Client: The target is large ribosomal subunit protein uL10 from a Deltaproteobacteria bacterium: MKGERNLKKQEKIDLVQSLKKDWERLAGIVAVDFTGLKVDEITEVRQRIKQSGGNFQVIKNTLIKIAAQEAGLKDLPEFLEGPTALGWHHNEIVSLVKILAEMSKKYEHLKIKGGIVEGSKLDAAGIAELSRLPSRQELLAQFAGGLASGPRQMLMLMKALSQKMAGLLDALKNKKSA

The starting minibinder is: SEEEEIEELEREMEEALEEAEKMMRQFERMIREAKRAGGEGAREEAKLLMEMYRELKESYESNKREFEEYLRERQ

In silico complex, binder last:
Amino acid sequence: MKGERNLKKQEKIDLVQSLKKDWERLAGIVAVDFTGLKVDEITEVRQRIKQSGGNFQVIKNTLIKIAAQEAGLKDLPEFLEGPTALGWHHNEIVSLVKILAEMSKKYEHLKIKGGIVEGSKLDAAGIAELSRLPSRQELLAQFAGGLASGPRQMLMLMKALSQKMAGLLDALKNKKSA
Amino acid sequence: SEEEEIEELEREMEEALEEAEKMMRQFERMIREAKRAGGEGAREEAKLLMEMYRELKESYESNKREFEEYLRERQ
Repeated sequence: MKGERNLKKQEKIDLVQSLKKDWERLAGIVAVDFTGLKVDEITEVRQRIKQSGGNFQVIKNTLIKIAAQEAGLKDLPEFLEGPTALGWHHNEIVSLVKILAEMSKKYEHLKIKGGIVEGSKLDAAGIAELSRLPSRQELLAQFAGGLASGPRQMLMLMKALSQKMAGLLDALKNKKSA
Repeated sequence: SEEEEIEELEREMEEALEEAEKMMRQFERMIREAKRAGGEGAREEAKLLMEMYRELKESYESNKREFEEYLRERQ
């Protein structure tokens, strides 16, 4: 019956459309290698991320590529070597990254490959740097404790802005020399 | 076009300099508030904020100077 083949194709279409919708409004998305993790270990990671308001899902690479292209995440396929799980968050990527970093220390076989954060591609080292930032909840707690409650976030923003200015100048100078 | 790309980069640079100016004003406000609050914790916070402000100001001034030189050469 054509119905069963159409239903399987429709299930893939529905998944891609759901992922595209979720991925149109991202604070970030991180790819991990979970080769060697046990089912109960993956379940713990998923539950921890869900409690933070994020998403964690194992998805076939071919479907990730389609959804990423449609959602404008053109750099995401770079991380799709072998079994891949994706974690994403719409508004608090630092919380997700901290959970993944913690779980990666707890479970040796969970390896962070990289991701796209605020539209920028980051490798594993860049994701590790993010894990050292205060989360939104930690910032709110520090703010309640006084004016000390943001100096690390301000430092990171300051350094990012300084790097942006330098990068723009380099780009302008390179285009003039061409 | 390449000229359109250059103009966009120049606009982005102007915006980045404006963001740096806003951030410096934010540091200045936070430093004033920390000094007014008093106490040892507030003094240590003000000291840290002043160090960060100085680093941002040096970066801002260096980049602004280079951008202004770039703009003079473009004309």

Consultant: Every structure and binding effect discussed here is computed rather than measured.

Client: The first step is F67L, in the binder's second helix, where F67 rests against target L169 and L172. What happens?

Consultant: It underperforms in silico, so the starting sequence remains the working design. The variant cannot be placed reliably on the target, which leaves its contacts unknown. Leucine may be too small to replace the ring.

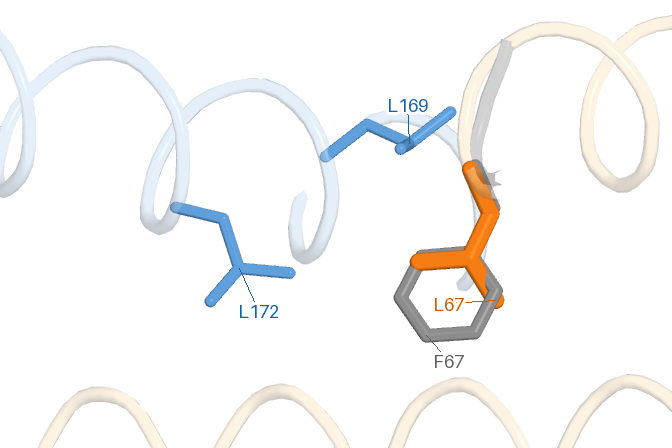
F67L overlaid on the earlier pose near target L169 and L172, with the old side chain gray, the new one orange and target residues blue. Throughout, dashed lines are the polar contacts of just the one model drawn; the text goes by what most predictions agree on, which may be fewer bonds.

Client: What about E12L with R74E? E12 touches target L168, while R74 has no consistent partner.

Consultant: Computed binding is about level, and neither is kept. L12 meets the same leucine, and E74 only grazes target K176. The glutamate's carbon stem may already supply the packing available at position 12.

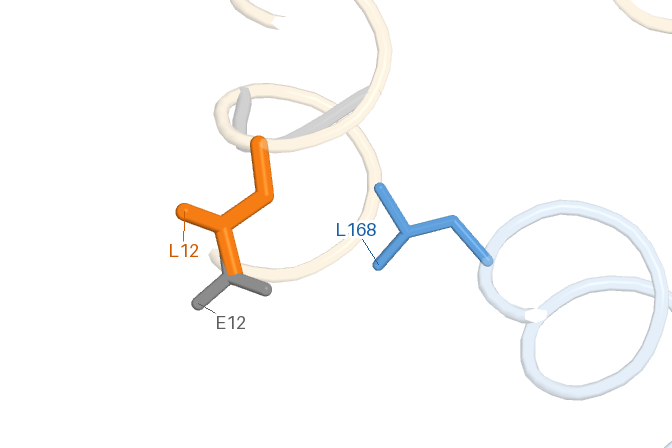
E12L beside target L168.

Client: And E19L with K22V, in the first helix? E19 lies against target L161, and K22 makes no lasting contact.

Consultant: The pair outperforms in silico and enters the working design. The binder shifts: L19 adds target L122 and E129 to L161, while V22 meets target V117, L122 and L130. Swapping charges for nonpolar side chains probably lets the helix cover this hydrophobic patch, though neither replacement can be credited alone.

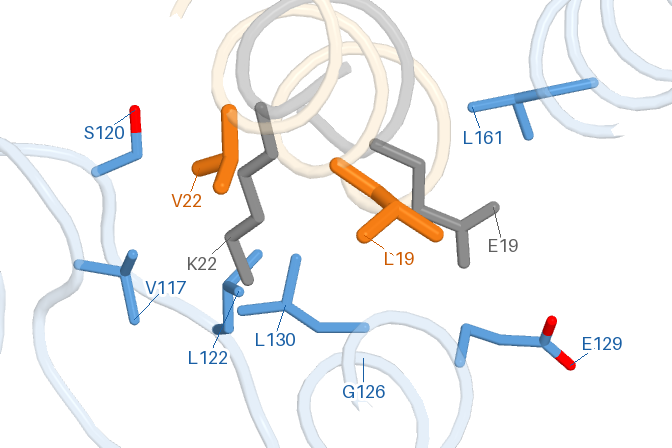
E19L and K22V among target V117, L122, E129, L130 and L161.

Client: Binder M23 now touches target L133 and M158. How does M23I fare?

Consultant: It is predicted to bind worse, so methionine stays. I23 keeps target L133 but loses M158, and binder L19 parts from target L122. A shorter, branched side chain seems unable to span the same gap.

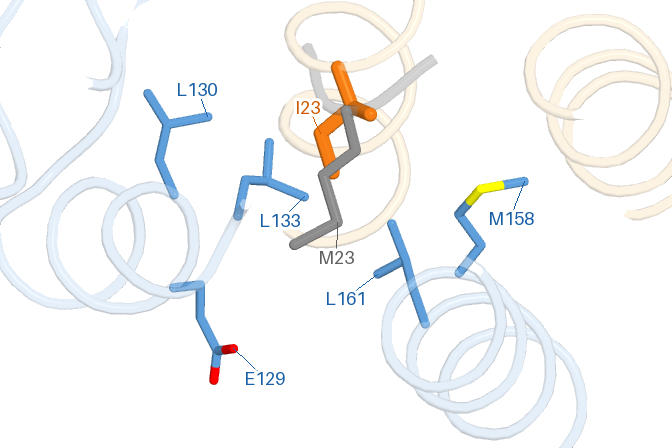
M23I near target L130, L133, M158 and L161.

Client: In the second helix, E45 contacts target F143 and A148 and forms a salt bridge with R152. What does E45M do?

Consultant: Computed binding goes up, and M45 is carried forward. It gives up the salt bridge but retains both other partners. An aromatic ring and a methyl group are probably better neighbors for methionine than for a carboxylate, which is costly to pull out of water.

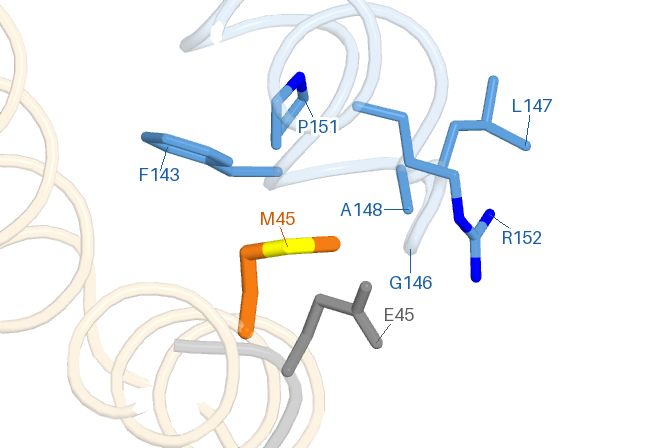
E45M with target F143, A148 and R152.

Client: What about Q26I? This first-helix glutamine hydrogen bonds to target E118 and leans on L133.

Consultant: The predicted effect is positive, and the working design takes I26. It sits against different target residues, I93, V94 and L130. Extending the hydrophobic cluster beside binder V22 appears to be worth more than the hydrogen bond.

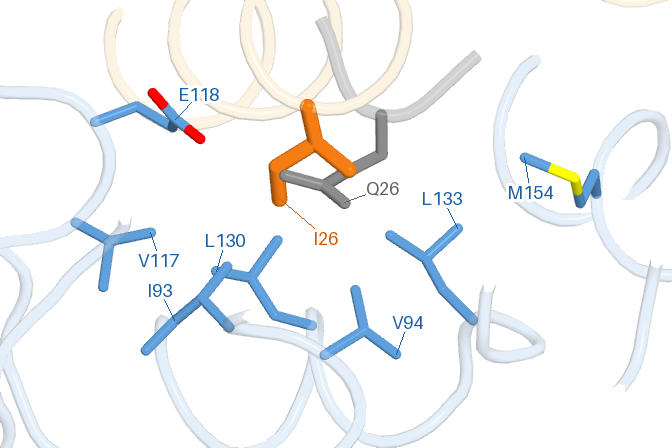
Q26I among target I93, V94, E118, L130 and L133.

Client: Binder L17 touches target M165. Does L17R matter?

Consultant: The predicted effect is neutral, and leucine stays. R17 only brushes that methionine, while neighboring contacts come and go. The position may be exposed enough to tolerate a charge.

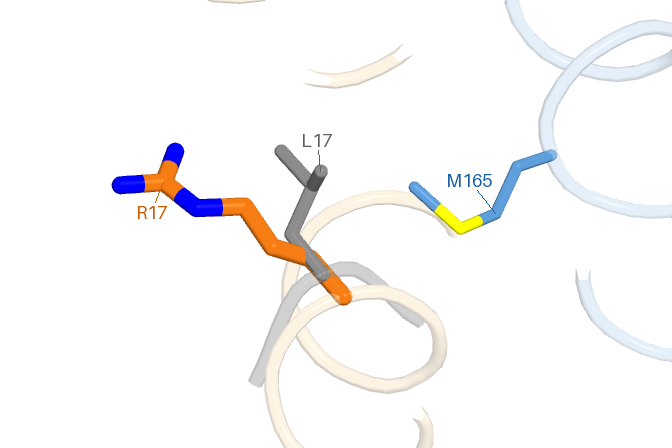
L17R beside target M165.

Client: The next step pairs E3R with R25L. E3 has no regular partner, whereas R25 lies along target E118 and hydrogen bonds to its backbone and to S120.

Consultant: This version underperforms in silico and is dropped. R3 finds no partner either. L25 still touches target E118 but cannot make the hydrogen bonds, and binder R29 loses its packing with target A27 and N91. The missing bonds are a likely cause, although the charge reversal at position 3 could contribute.

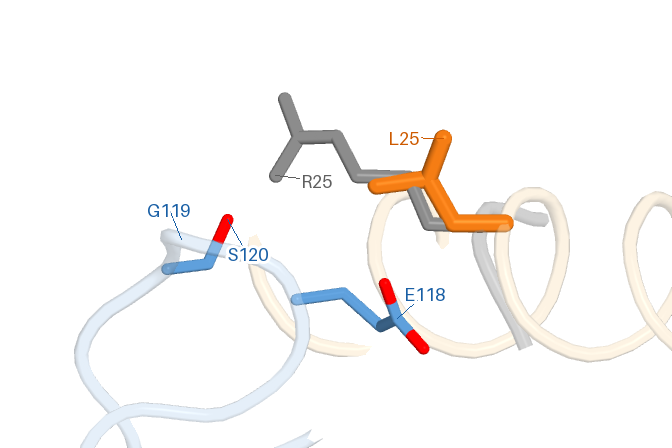
R25L at target E118, G119 and S120.

Client: How about L19F with R25Y? L19 contacts target E129, L130 and L161, and R25 has those same bonds.

Consultant: Computed binding goes down sharply, so both are discarded. F19 keeps its partners and adds target L122, while Y25 touches target E118 without either hydrogen bond. That again suggests arginine's bonds matter, but the ring at position 19 may also fit poorly despite its extra contact.

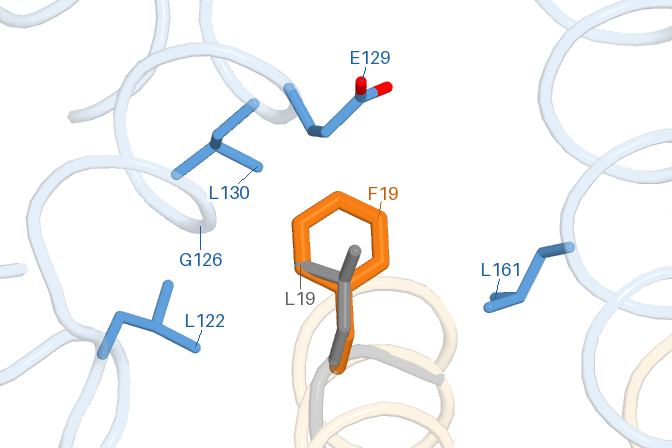
L19F among target L122, E129, L130 and L161.

Client: And E18R with F27L? E18 touches and hydrogen bonds to target S120, and F27 sits on target M154.

Consultant: Together they are predicted to bind better, and both join the working design. R18 hydrogen bonds to the backbone of target K121, despite their like charges, while binder E21 takes over the bond to target S120. L27 reaches target M158 as well as M154. The gain could come from the added bonding, the fit against the methionines, or both.

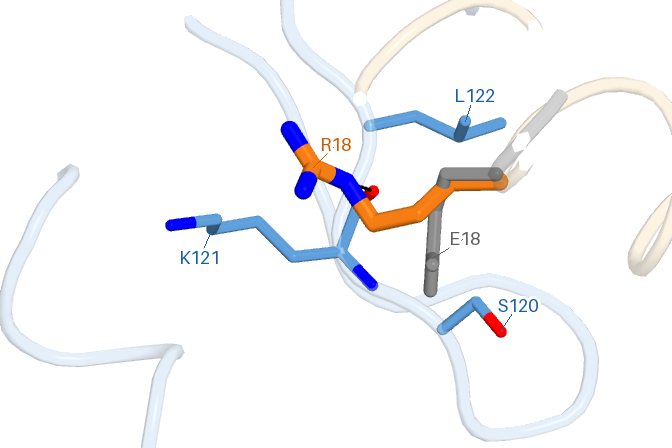
E18R near target S120, K121 and L122.

Client: What about L27Y with S59Y? L27 has those two methionines, and S59, in the second helix, hydrogen bonds to target S162.

Consultant: The predicted effect is strongly negative, and neither is kept. Y27 exchanges target M158 for L133, and Y59 contacts target K159 instead of bonding to S162. Binder L19 also loses target L161. The bulky rings may disturb how the helices seat, though their effects cannot be separated.

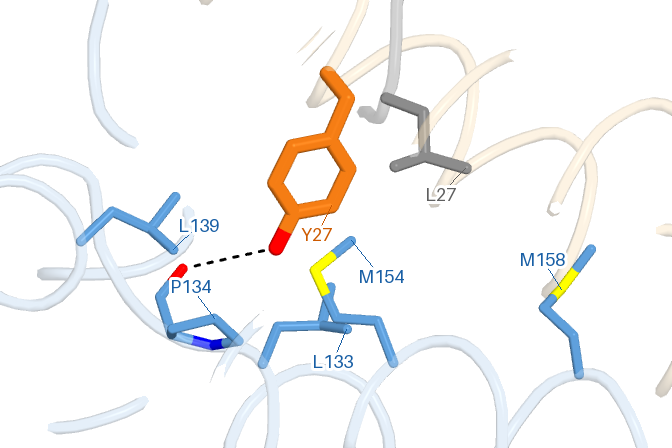
L27Y among target L133, M154 and M158.

Client: Binder E21 bonds to target S120, and binder E73 forms a salt bridge with target K176. What follows from E21Q with E73Q?

Consultant: Computed binding hardly moves, so the glutamates remain. Q21 only skims the serine, and Q73 has no stable contact. These interactions probably add little because water competes for them.

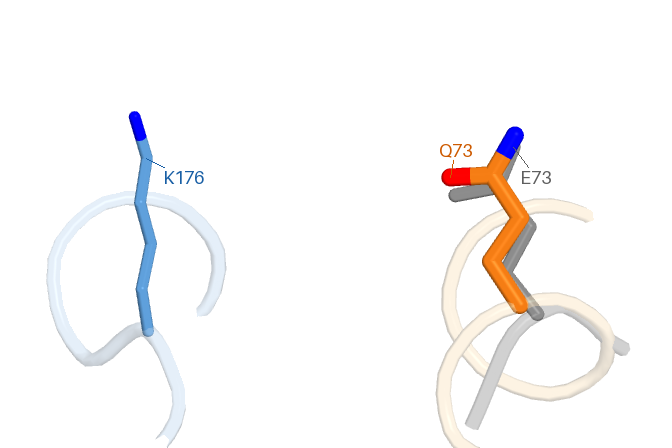
E73Q beside target K176.

Client: In the first helix, A16 has only faint contact with target L161, M165 and L168. How does A16M do?

Consultant: It is predicted to bind worse, and alanine stays. M16 presses against target L161, K164 and L168, but binder L27 loses target M154 and binder L56 loses target M158. Extra bulk here may wedge the surfaces apart farther along.

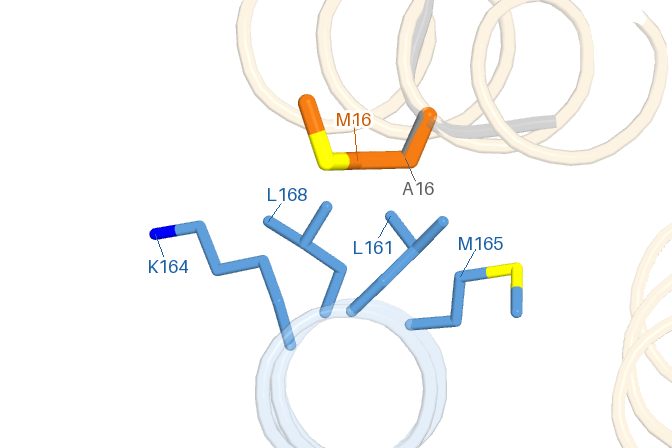
A16M with target L161, K164, M165 and L168.

Client: And L48M, where the second-helix leucine meets target F143 and P151?

Consultant: It performs about the same in silico and is not adopted. M48 has the same partners, suggesting that either nonpolar side chain serves.

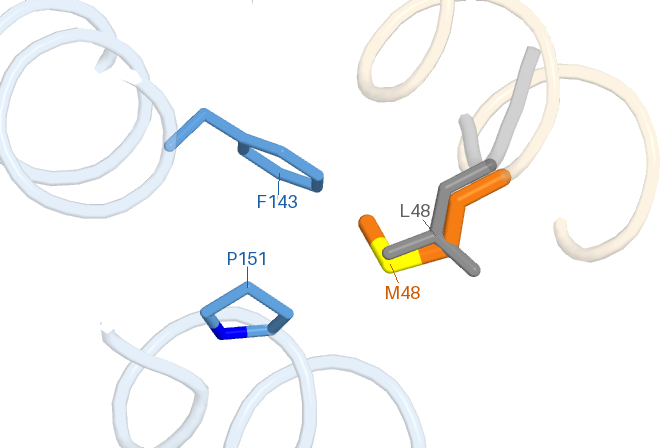
L48M near target F143 and P151.

Client: Binder V22 nestles among target V117, L122 and L130. What does V22K, restoring the original lysine, do?

Consultant: It underperforms by a wide margin in silico, so valine stays. K22 hydrogen bonds to target S120 and keeps L122, but leaves V117 and L130. Binder L19 and R18 lose packing too. This step isolates position 22, and suggests that a hydrogen bond cannot make up for uncovering the hydrophobic patch.

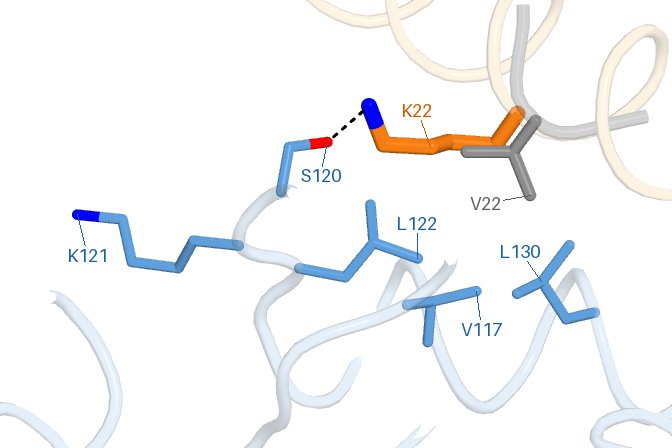
V22K among target V117, S120, L122 and L130.

Client: What about L9F with A16R? L9 lies against target A171, L172 and K175, and A16 has its light contacts with target L161, M165 and L168.

Consultant: The pair is predicted to bind far worse and is set aside. F9 adds target L168, R16 meets target L161, K164 and M165, and binder E21 loses its hydrogen bond. Crowding at position 16 would agree with A16M, and arginine beside a lysine may add repulsion, but F9 could share the blame.

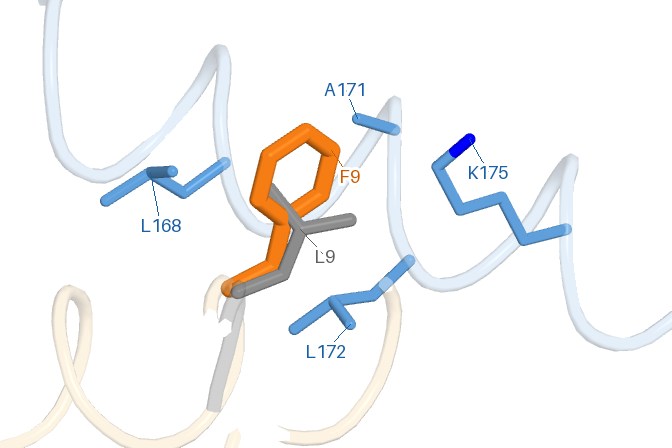
L9F with target L168, A171, L172 and K175.

Client: In the second helix, N63 touches target M165 and L169 and hydrogen bonds to the backbone of A166. What comes of N63Y?

Consultant: Computed binding is essentially unchanged, and asparagine remains. Y63 contacts all three without the hydrogen bond, so broader packing may offset its loss.

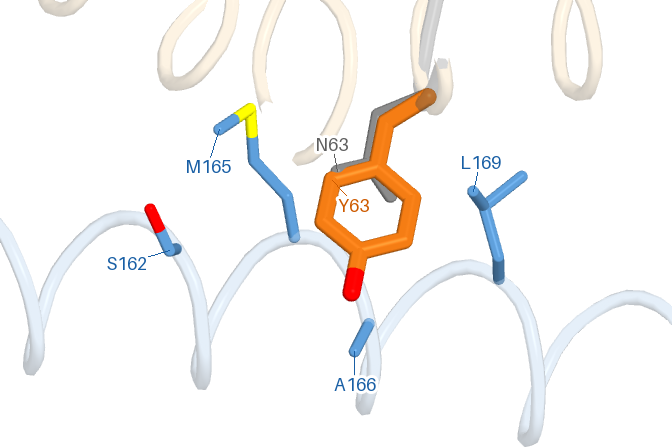
N63Y near target M165, A166 and L169.

Client: Which design comes out best overall?

Consultant: The one carrying E18R, E19L, K22V, Q26I, F27L and E45M. It is predicted to bind far better than the start, with a confidently modelled interface: SEEEEIEELEREMEEALRLAEVMMRILERMIREAKRAGGEGAREMAKLLMEMYRELKESYESNKREFEEYLRERQ

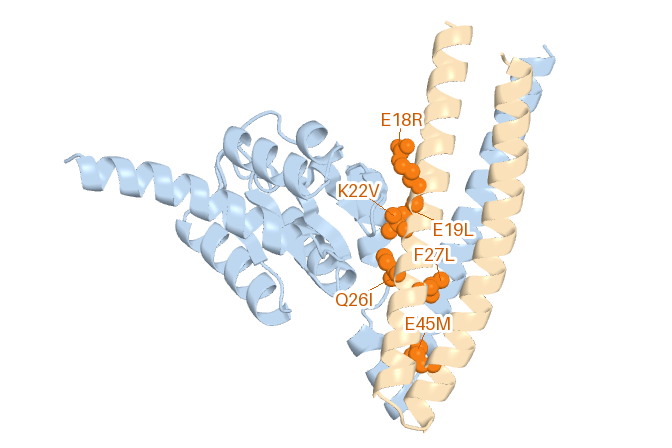
The final complex, with the target pale blue, the binder pale orange and side chains that differ from the start as orange spheres.

Client: So what does this target want from a binder?

Consultant: The predictions favor aliphatic side chains at binder positions 19, 22 and 26, covering the target patch of I93, V94, V117, L122 and L130. Alongside, they favor flexible methionine at binder position 23 and arginine at 25, and possibly 18, to hydrogen bond with the target backbone. Binder L27 and M45 supply nonpolar partners for target M154, M158 and F143, while binder L9 and F67 flank target L172.

Binder positions 12, 17, 48 and 63 tolerate the replacements tried. The predictions argue against lysine at 22, bulk at 16, isoleucine at 23 and leucine at 67. Less certainly, since the evidence comes from paired replacements, they also disfavor losing R25 or introducing the aromatic rings tried at 9, 19, 27 and 59.